# Substitutions in a minibinder against a capsule biosynthesis phosphatase

The target is a capsule biosynthesis phosphatase from Planctomycetota.

Target sequence: MGKRPSLIVDFDGVICEHRFPDVGEPTEGVQKALDTLRKAGYRIVIHSCRTSFKFKNVLIGDQFDRIRDYMKYYKLPFDDVWVPDKPIGVAYIDDKAMNFKNNWGEITDKLLSRTKKK

Starting binder sequence: SLRRRLRRLLRRVRRLRRRFERYVDEVGFDFDEENEGDEATIALRWRIRNSIRWLIAMIQRYLAEGATEEDVEYLEANFDPLEADYRELVQ

Backbone model:
Amino acid sequence: MGKRPSLIVDFDGVICEHRFPDVGEPTEGVQKALDTLRKAGYRIVIHSCRTSFKFKNVLIGDQFDRIRDYMKYYKLPFDDVWVPDKPIGVAYIDDKAMNFKNNWGEITDKLLSRTKKK
Amino acid sequence: SLRRRLRRLLRRVRRLRRRFERYVDEVGFDFDEENEGDEATIALRWRIRNSIRWLIAMIQRYLAEGATEEDVEYLEANFDPLEADYRELVQ
Repeated sequence: MGKRPSLIVDFDGVICEHRFPDVGEPTEGVQKALDTLRKAGYRIVIHSCRTSFKFKNVLIGDQFDRIRDYMKYYKLPFDDVWVPDKPIGVAYIDDKAMNFKNNWGEITDKLLSRTKKK
Repeated sequence: SLRRRLRRLLRRVRRLRRRFERYVDEVGFDFDEENEGDEATIALRWRIRNSIRWLIAMIQRYLAEGATEEDVEYLEANFDPLEADYRELVQ
């Protein structure tokens, strides 16, 4: 078999409900989705801001344990937790992402409307 | 200097990585496969591998870009628990 393509998946707001700094419950359908995608031949690679250098009040080993323990407890299949650079993958699943389809105009307008909200 | 401390820390982490990699080869553990056995041991192997990768990457980044005293102290603070984890793993 050839190398398995990697899906780069955010943790907070994607795998679990966003409760940062606390950890929310798994998002609806995530277990089935991750299981289906792994069985289809994808690697599931978690890339989380929780492993960012900015959170100096938590030792990095504890952040890795927290993520791994969560995935094991809720029976969420995964293949790796990546650090600290943006990993190479075939897709990025992130709740803050904006899909690029040669649509800089749409992206600009949407982000500008965010700065005008109260 | 802060750069000298970072280079020293990088050497220490790389030395630990070599020991850890030998251990992994000796026990025949594969991070990419389904693993059976004691869950606490499996978790500790993951914690050590990921912590080593993180620490090397951050040290190299700060050697290239510069670091504050606080940055270096934090990286150093992460090494002692990592070394202790490895010692627990191999005893």

Every structure and binding outcome here is a computed prediction, and none comes from a measurement.

## Arg53→Leu

The starting design is the first reference. Its Arg53, in helix 2, forms a salt bridge with target Asp80 and a hydrogen bond to the backbone of target Val81.

The leucine variant is inferior by the score and cannot be placed reliably on the target. Leucine can make neither polar interaction, which probably costs the binder an anchor.

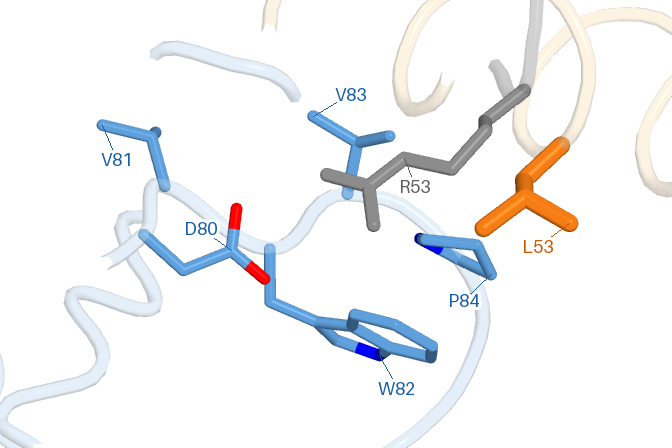
Arg53→Leu near target Asp80 and Val81, with the old side chain gray, the new one orange and target residues blue. Throughout, dashed lines are the polar contacts of just the one model drawn; the description keeps to bonds found in a majority of the models.

## Tyr74→Asn

Binder Tyr74, in helix 3, rests against target Lys56 and hydrogen bonds to the backbone of target Val58.

With asparagine, predicted binding is essentially unchanged. Asn74 still meets Lys56, and its hydrogen bond goes to the backbone of target Asn57, so the ring appears dispensable here.

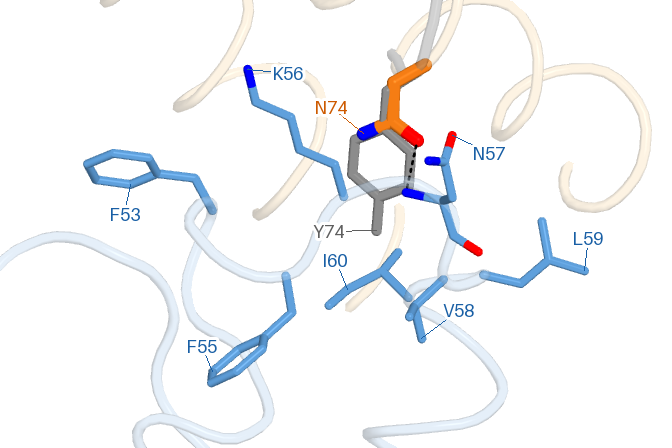
Tyr74→Asn beside target Lys56, Asn57 and Val58.

## Ser51→Leu

Ser51, in binder helix 2, only grazes target Ile60, Gly61 and Phe64.

The calculation disfavors leucine and yields no dependable binding arrangement. A larger side chain may crowd this close approach, but there are no reliable contacts to confirm that.

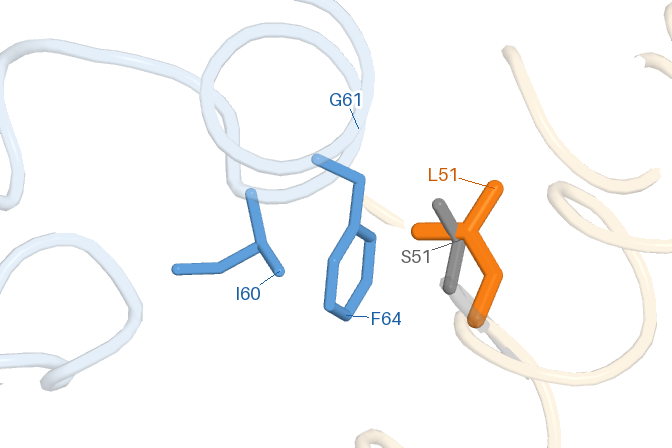
Ser51→Leu near target Ile60, Gly61 and Phe64.

## Tyr74→Phe

This substitution removes the hydroxyl from binder Tyr74, which contacts target Lys56 and bonds to the backbone of target Val58.

The variant is about level with the reference by the score. Phe74 keeps the Lys56 contact without the hydrogen bond, while binder Asn78 gains packing against target Ile60. The bond may be worth little, or the new contact may offset its loss.

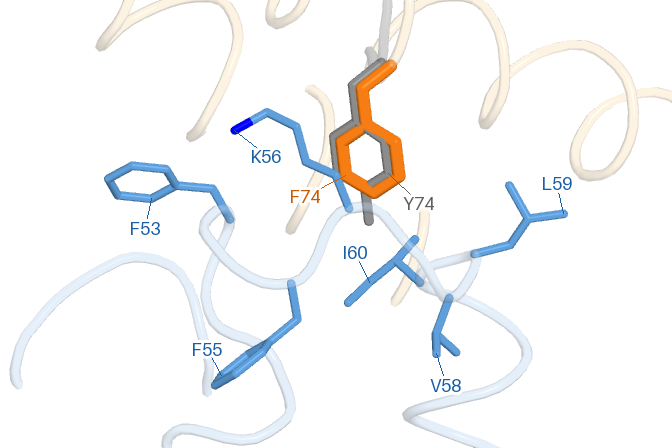
Tyr74→Phe beside target Lys56, Val58 and Ile60.

## Asn50→Phe

Binder Asn50, in helix 2, is a small polar residue lying against target Phe64.

Predicted binding is greatly improved by phenylalanine. The ring reaches target Thr51, Ile60 and Val81 as well as Phe64, and it probably fills a largely hydrophobic pocket that asparagine leaves partly empty. Neighboring contacts shift too: binder Trp46 now meets Phe64, while binder Trp54 trades Phe64 for target Pro84. This variant becomes the reference.

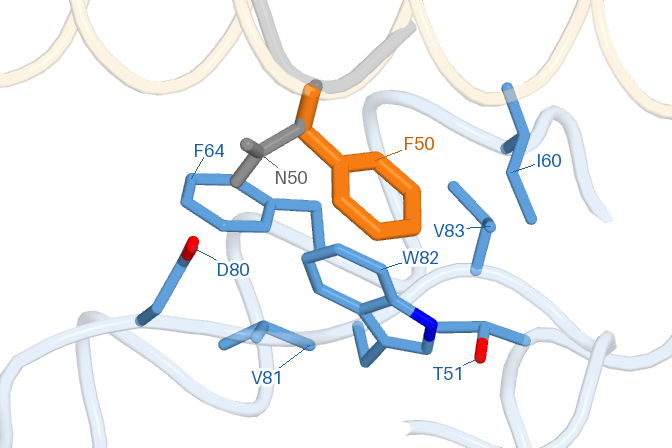
Asn50→Phe among target Thr51, Ile60, Phe64 and Val81.

## Arg47→Glu

Arg47, in binder helix 2, forms salt bridges with target Asp62 and Asp65. It also lies along target Gly61 and Phe64 and bonds to the Gly61 backbone.

Glutamate reduces predicted binding. It still touches Gly61, Phe64 and Asp65, but the salt bridges and hydrogen bond are gone. This acidic patch likely prefers a positive partner.

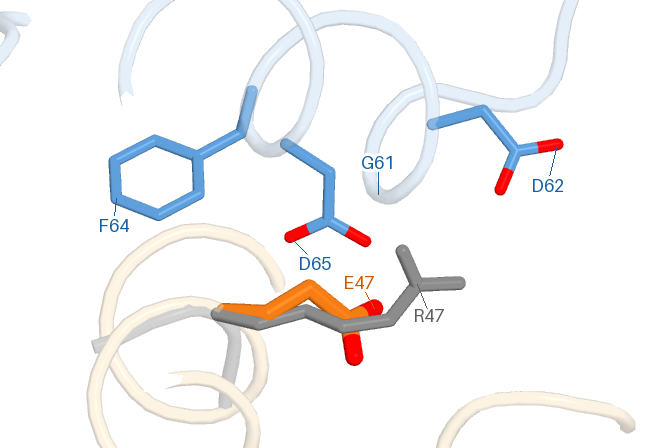
Arg47→Glu beside target Gly61, Asp62, Phe64 and Asp65.

## Arg53→Val

In the Phe50 reference, binder Arg53 still pairs with target Asp80 and bonds to the backbone of target Val81.

Valine is strongly disfavored by the calculation. It contacts only target Val83, and a new salt bridge from binder Glu34 to target Arg38 does not compensate. Together with the leucine result, this suggests that nonpolar side chains cannot replace arginine's charge and hydrogen bonding here.

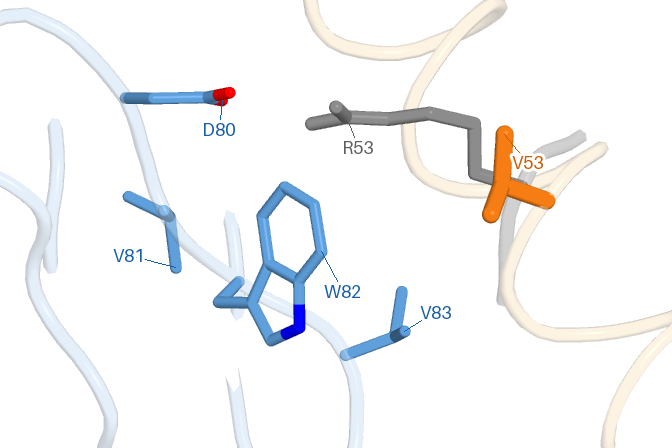
Arg53→Val near target Asp80, Val81 and Val83.

## Arg61→Tyr

Binder Arg61, toward the end of helix 2, leans on target Phe53.

The calculation has no real preference between tyrosine and arginine. Tyr61 meets the same Phe53, and its ring apparently offers no more than arginine's long side chain does.

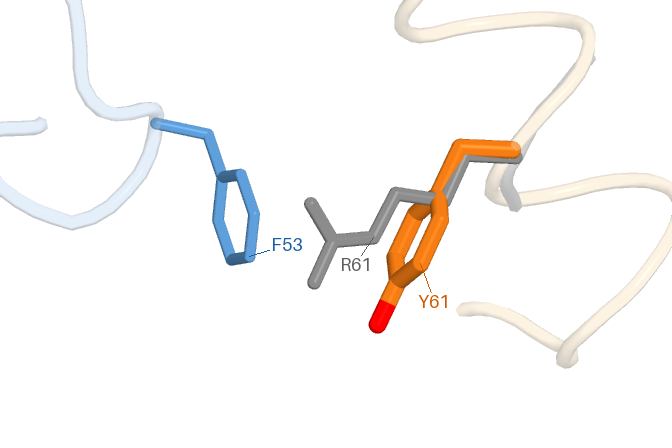
Arg61→Tyr next to target Phe53.

## Phe50→Asp

Binder Phe50 sits among target Thr51, Ile60, Phe64 and Val81.

The aspartate variant is far inferior by the score. Of those partners, Asp50 retains only Phe64. It forms a salt bridge with target Arg68, but binder Glu39 loses its own bridge to that residue, and Asp50 lies near the like charge of target Asp80. Lost hydrophobic packing and repulsion probably both contribute.

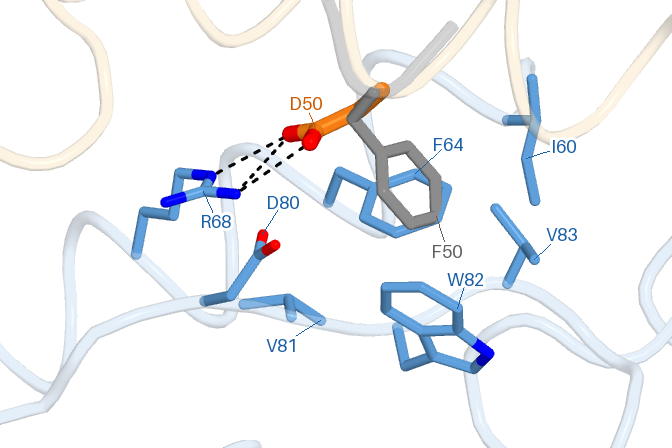
Phe50→Asp near target Phe64, Arg68 and Asp80.

## Asn35→Tyr

Asn35 lies in a binder loop, in marginal contact with target Arg68.

Tyrosine leaves predicted binding about the same and finds no lasting partner on the target. Elsewhere, binder Glu34 pairs with target Arg38, and binder Arg61 leaves target Phe53. Position 35 seems peripheral to the interface.

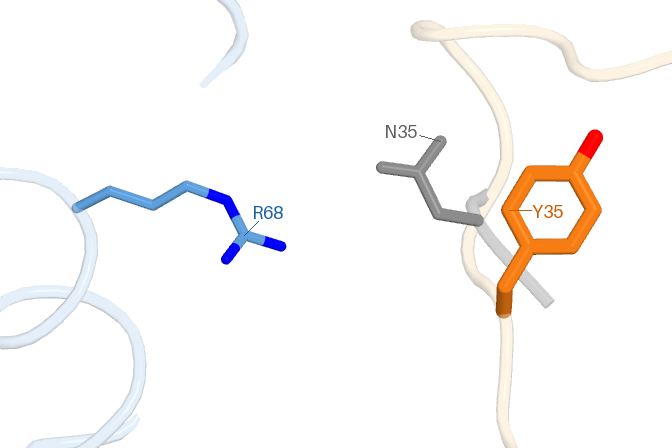
Asn35→Tyr near target Arg68.

## Ala57→Leu

Binder Ala57, in helix 2, just brushes target Val83.

Leucine is neither favored nor disfavored by the calculation. It reaches target Val83, Pro84 and Asp85, but binder Met58 loses Pro84 and binder Arg61 loses target Phe53. The gains and losses may cancel, so a new contact must be weighed against changes around it.

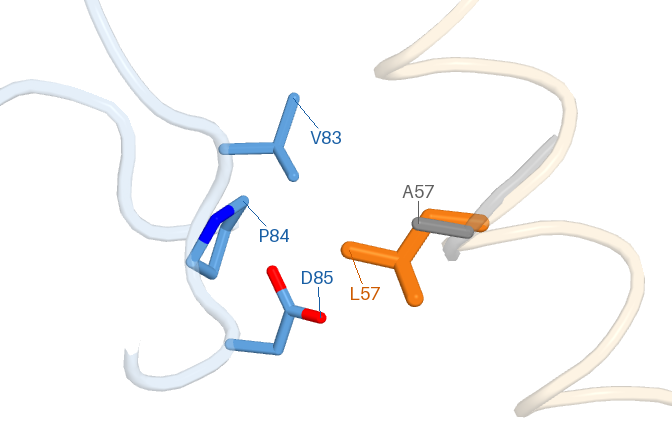
Ala57→Leu beside target Val83, Pro84 and Asp85.

## Tyr74→Phe with Phe50 present

In the current reference, binder Tyr74 touches target Lys56 and hydrogen bonds to the backbones of target Phe55 and Val58.

Predicted binding is again effectively unchanged. Phe74 keeps only the Lys56 contact, and binder Glu39 loses a salt bridge with target Lys72. The hydroxyl seems to add little in either background.

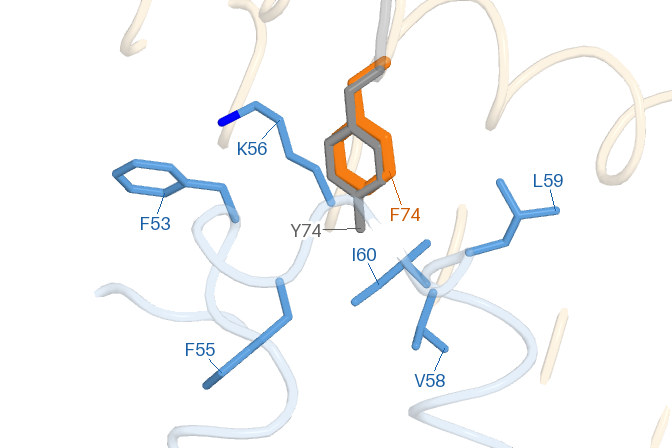
Tyr74→Phe near target Phe55, Lys56 and Val58.

## Trp54→Tyr

Trp54, in binder helix 2, hydrogen bonds to the backbone of target Thr51 and nestles against target Phe53, Ile60 and Pro84.

With tyrosine, predicted binding is sharply reduced. Yet Tyr54 bonds to the Thr51 and Phe53 backbones and contacts target Phe53, Ile60 and Val83. These contacts do not explain so large a drop, though tryptophan's broader double ring may fill the site more closely.

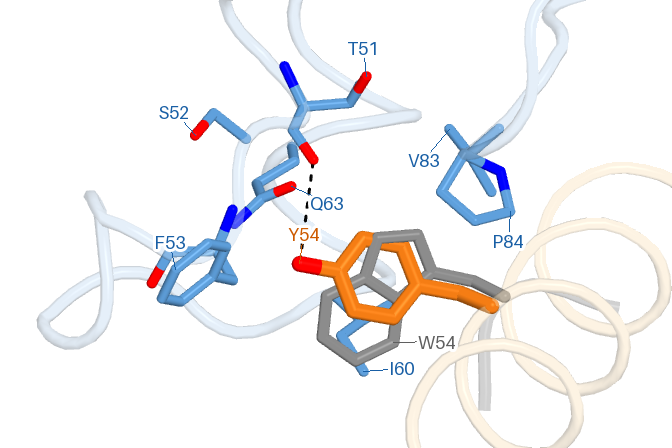
Trp54→Tyr among target Thr51, Phe53, Ile60, Val83 and Pro84.

## Glu26→Asp

Binder Glu26, in helix 1, has no persistent contact with the target.

By the score, aspartate is roughly equivalent. It too stays clear of the target, although binder Arg61 loses contact with target Phe53. Keeping the same charge away from the interface probably disturbs little.

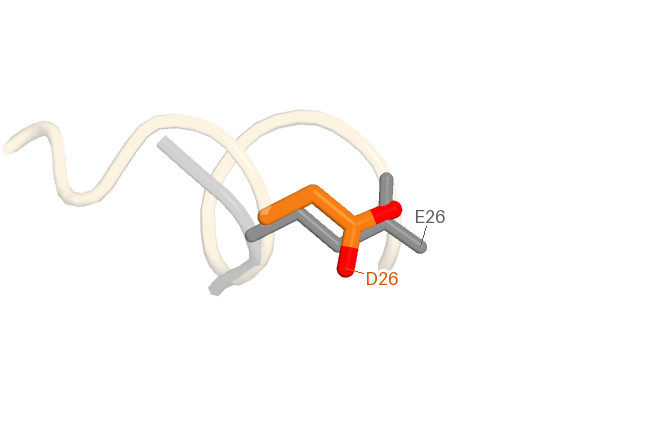
Glu26→Asp, with no target residue close enough to draw.

## Tyr62→Phe

Binder Tyr62, in helix 2, makes only glancing contact with target Phe53 and Lys56 in the reference.

The calculation favors phenylalanine. Phe62 settles against Phe53, and binder Tyr74 gains contact with that ring as binder Arg61 loses it. Removing the hydroxyl plausibly lets the aromatic rings cluster more closely. The variant, carrying Phe50 and Phe62, is the new reference.

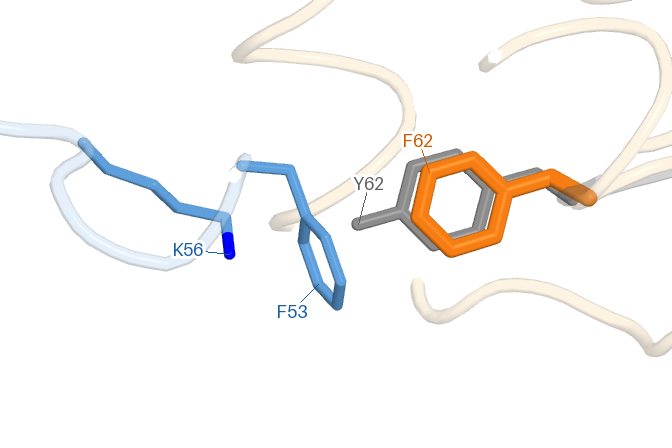
Tyr62→Phe beside target Phe53 and Lys56.

## Trp54→Glu

Binder Trp54 now contacts target Phe53, Ile60, Val83 and Pro84 and keeps its bond to the backbone of target Thr51.

Glutamate is far inferior by the score. It retains only Ile60, loses the hydrogen bond and brings a negative charge near target Asp85. As with tyrosine, losing the large ring is the likely cost, here compounded by repulsion.

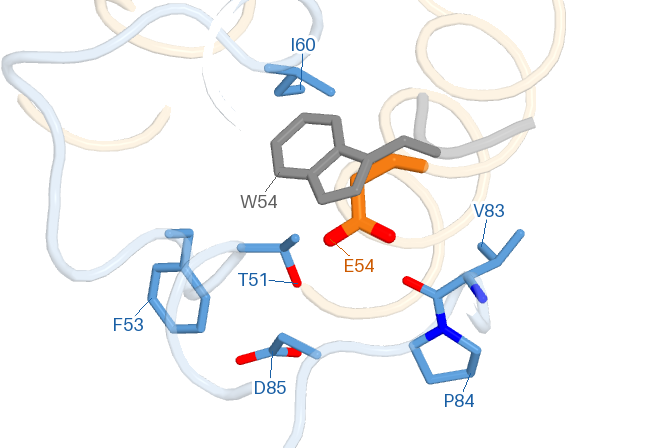
Trp54→Glu near target Thr51, Phe53, Ile60 and Asp85.

## Pro81→Ala

Pro81, within binder helix 3, lightly touches target Leu59.

Alanine improves predicted binding, though its contact with Leu59 is just as faint. Binder Arg47 regains a hydrogen bond to the backbone of target Gly61 and loses contact with target Phe64. The contacts offer no clear explanation. Proline lacks the backbone amide hydrogen used in helical bonding, so alanine may steady the helix. The substitution is kept.

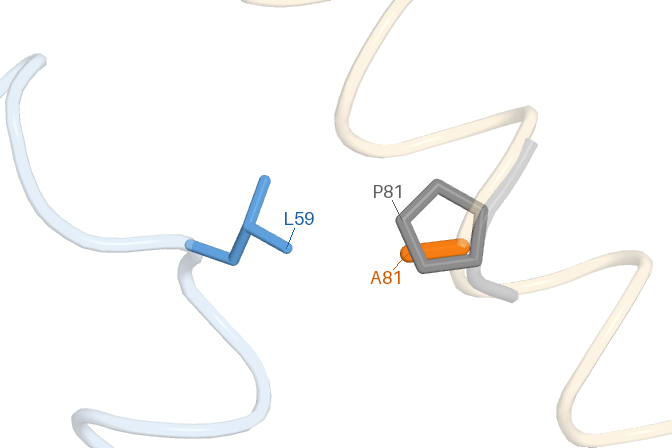
Pro81→Ala next to target Leu59.

## Asn50→Phe + Tyr62→Phe + Pro81→Ala

The best design combines these three substitutions. It is far superior to the start by the score, and its interface is predicted with confidence.

Final binder sequence: SLRRRLRRLLRRVRRLRRRFERYVDEVGFDFDEENEGDEATIALRWRIRFSIRWLIAMIQRFLAEGATEEDVEYLEANFDALEADYRELVQ

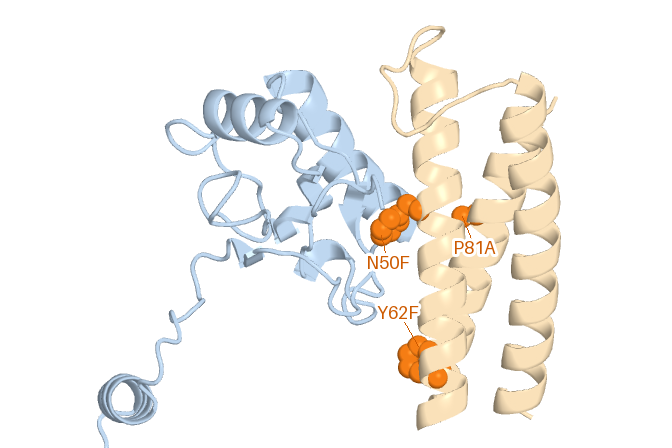
The final complex, with the target pale blue, the binder pale orange and the side chains that differ from the start as orange spheres.

## What this target wants from a binder

The predictions favor an interface carried by binder helix 2, with large aromatic side chains at its center. Phe50 occupies the site formed by target Thr51, Ile60, Phe64, Val81 and Val83, while Trp54 spans target Phe53, Ile60, Val83 and Pro84. At binder position 62, phenylalanine is preferred to tyrosine against target Phe53.

Around this core, the calculation favors positive charge: binder Arg47 for target Asp62 and Asp65, and binder Arg53 for target Asp80. Binder helix 3 runs along the target loop containing Lys56 and Leu59, and fares better with alanine than proline at position 81. Binder positions 26, 35, 57, 61 and 74 tolerate the substitutions tried without clear gain.

In the binder, the predictions argue against acidic residues at positions 47, 50 and 54, leucine at 51, aliphatic replacements for Arg53, and even the seemingly conservative exchange of Trp54 for tyrosine.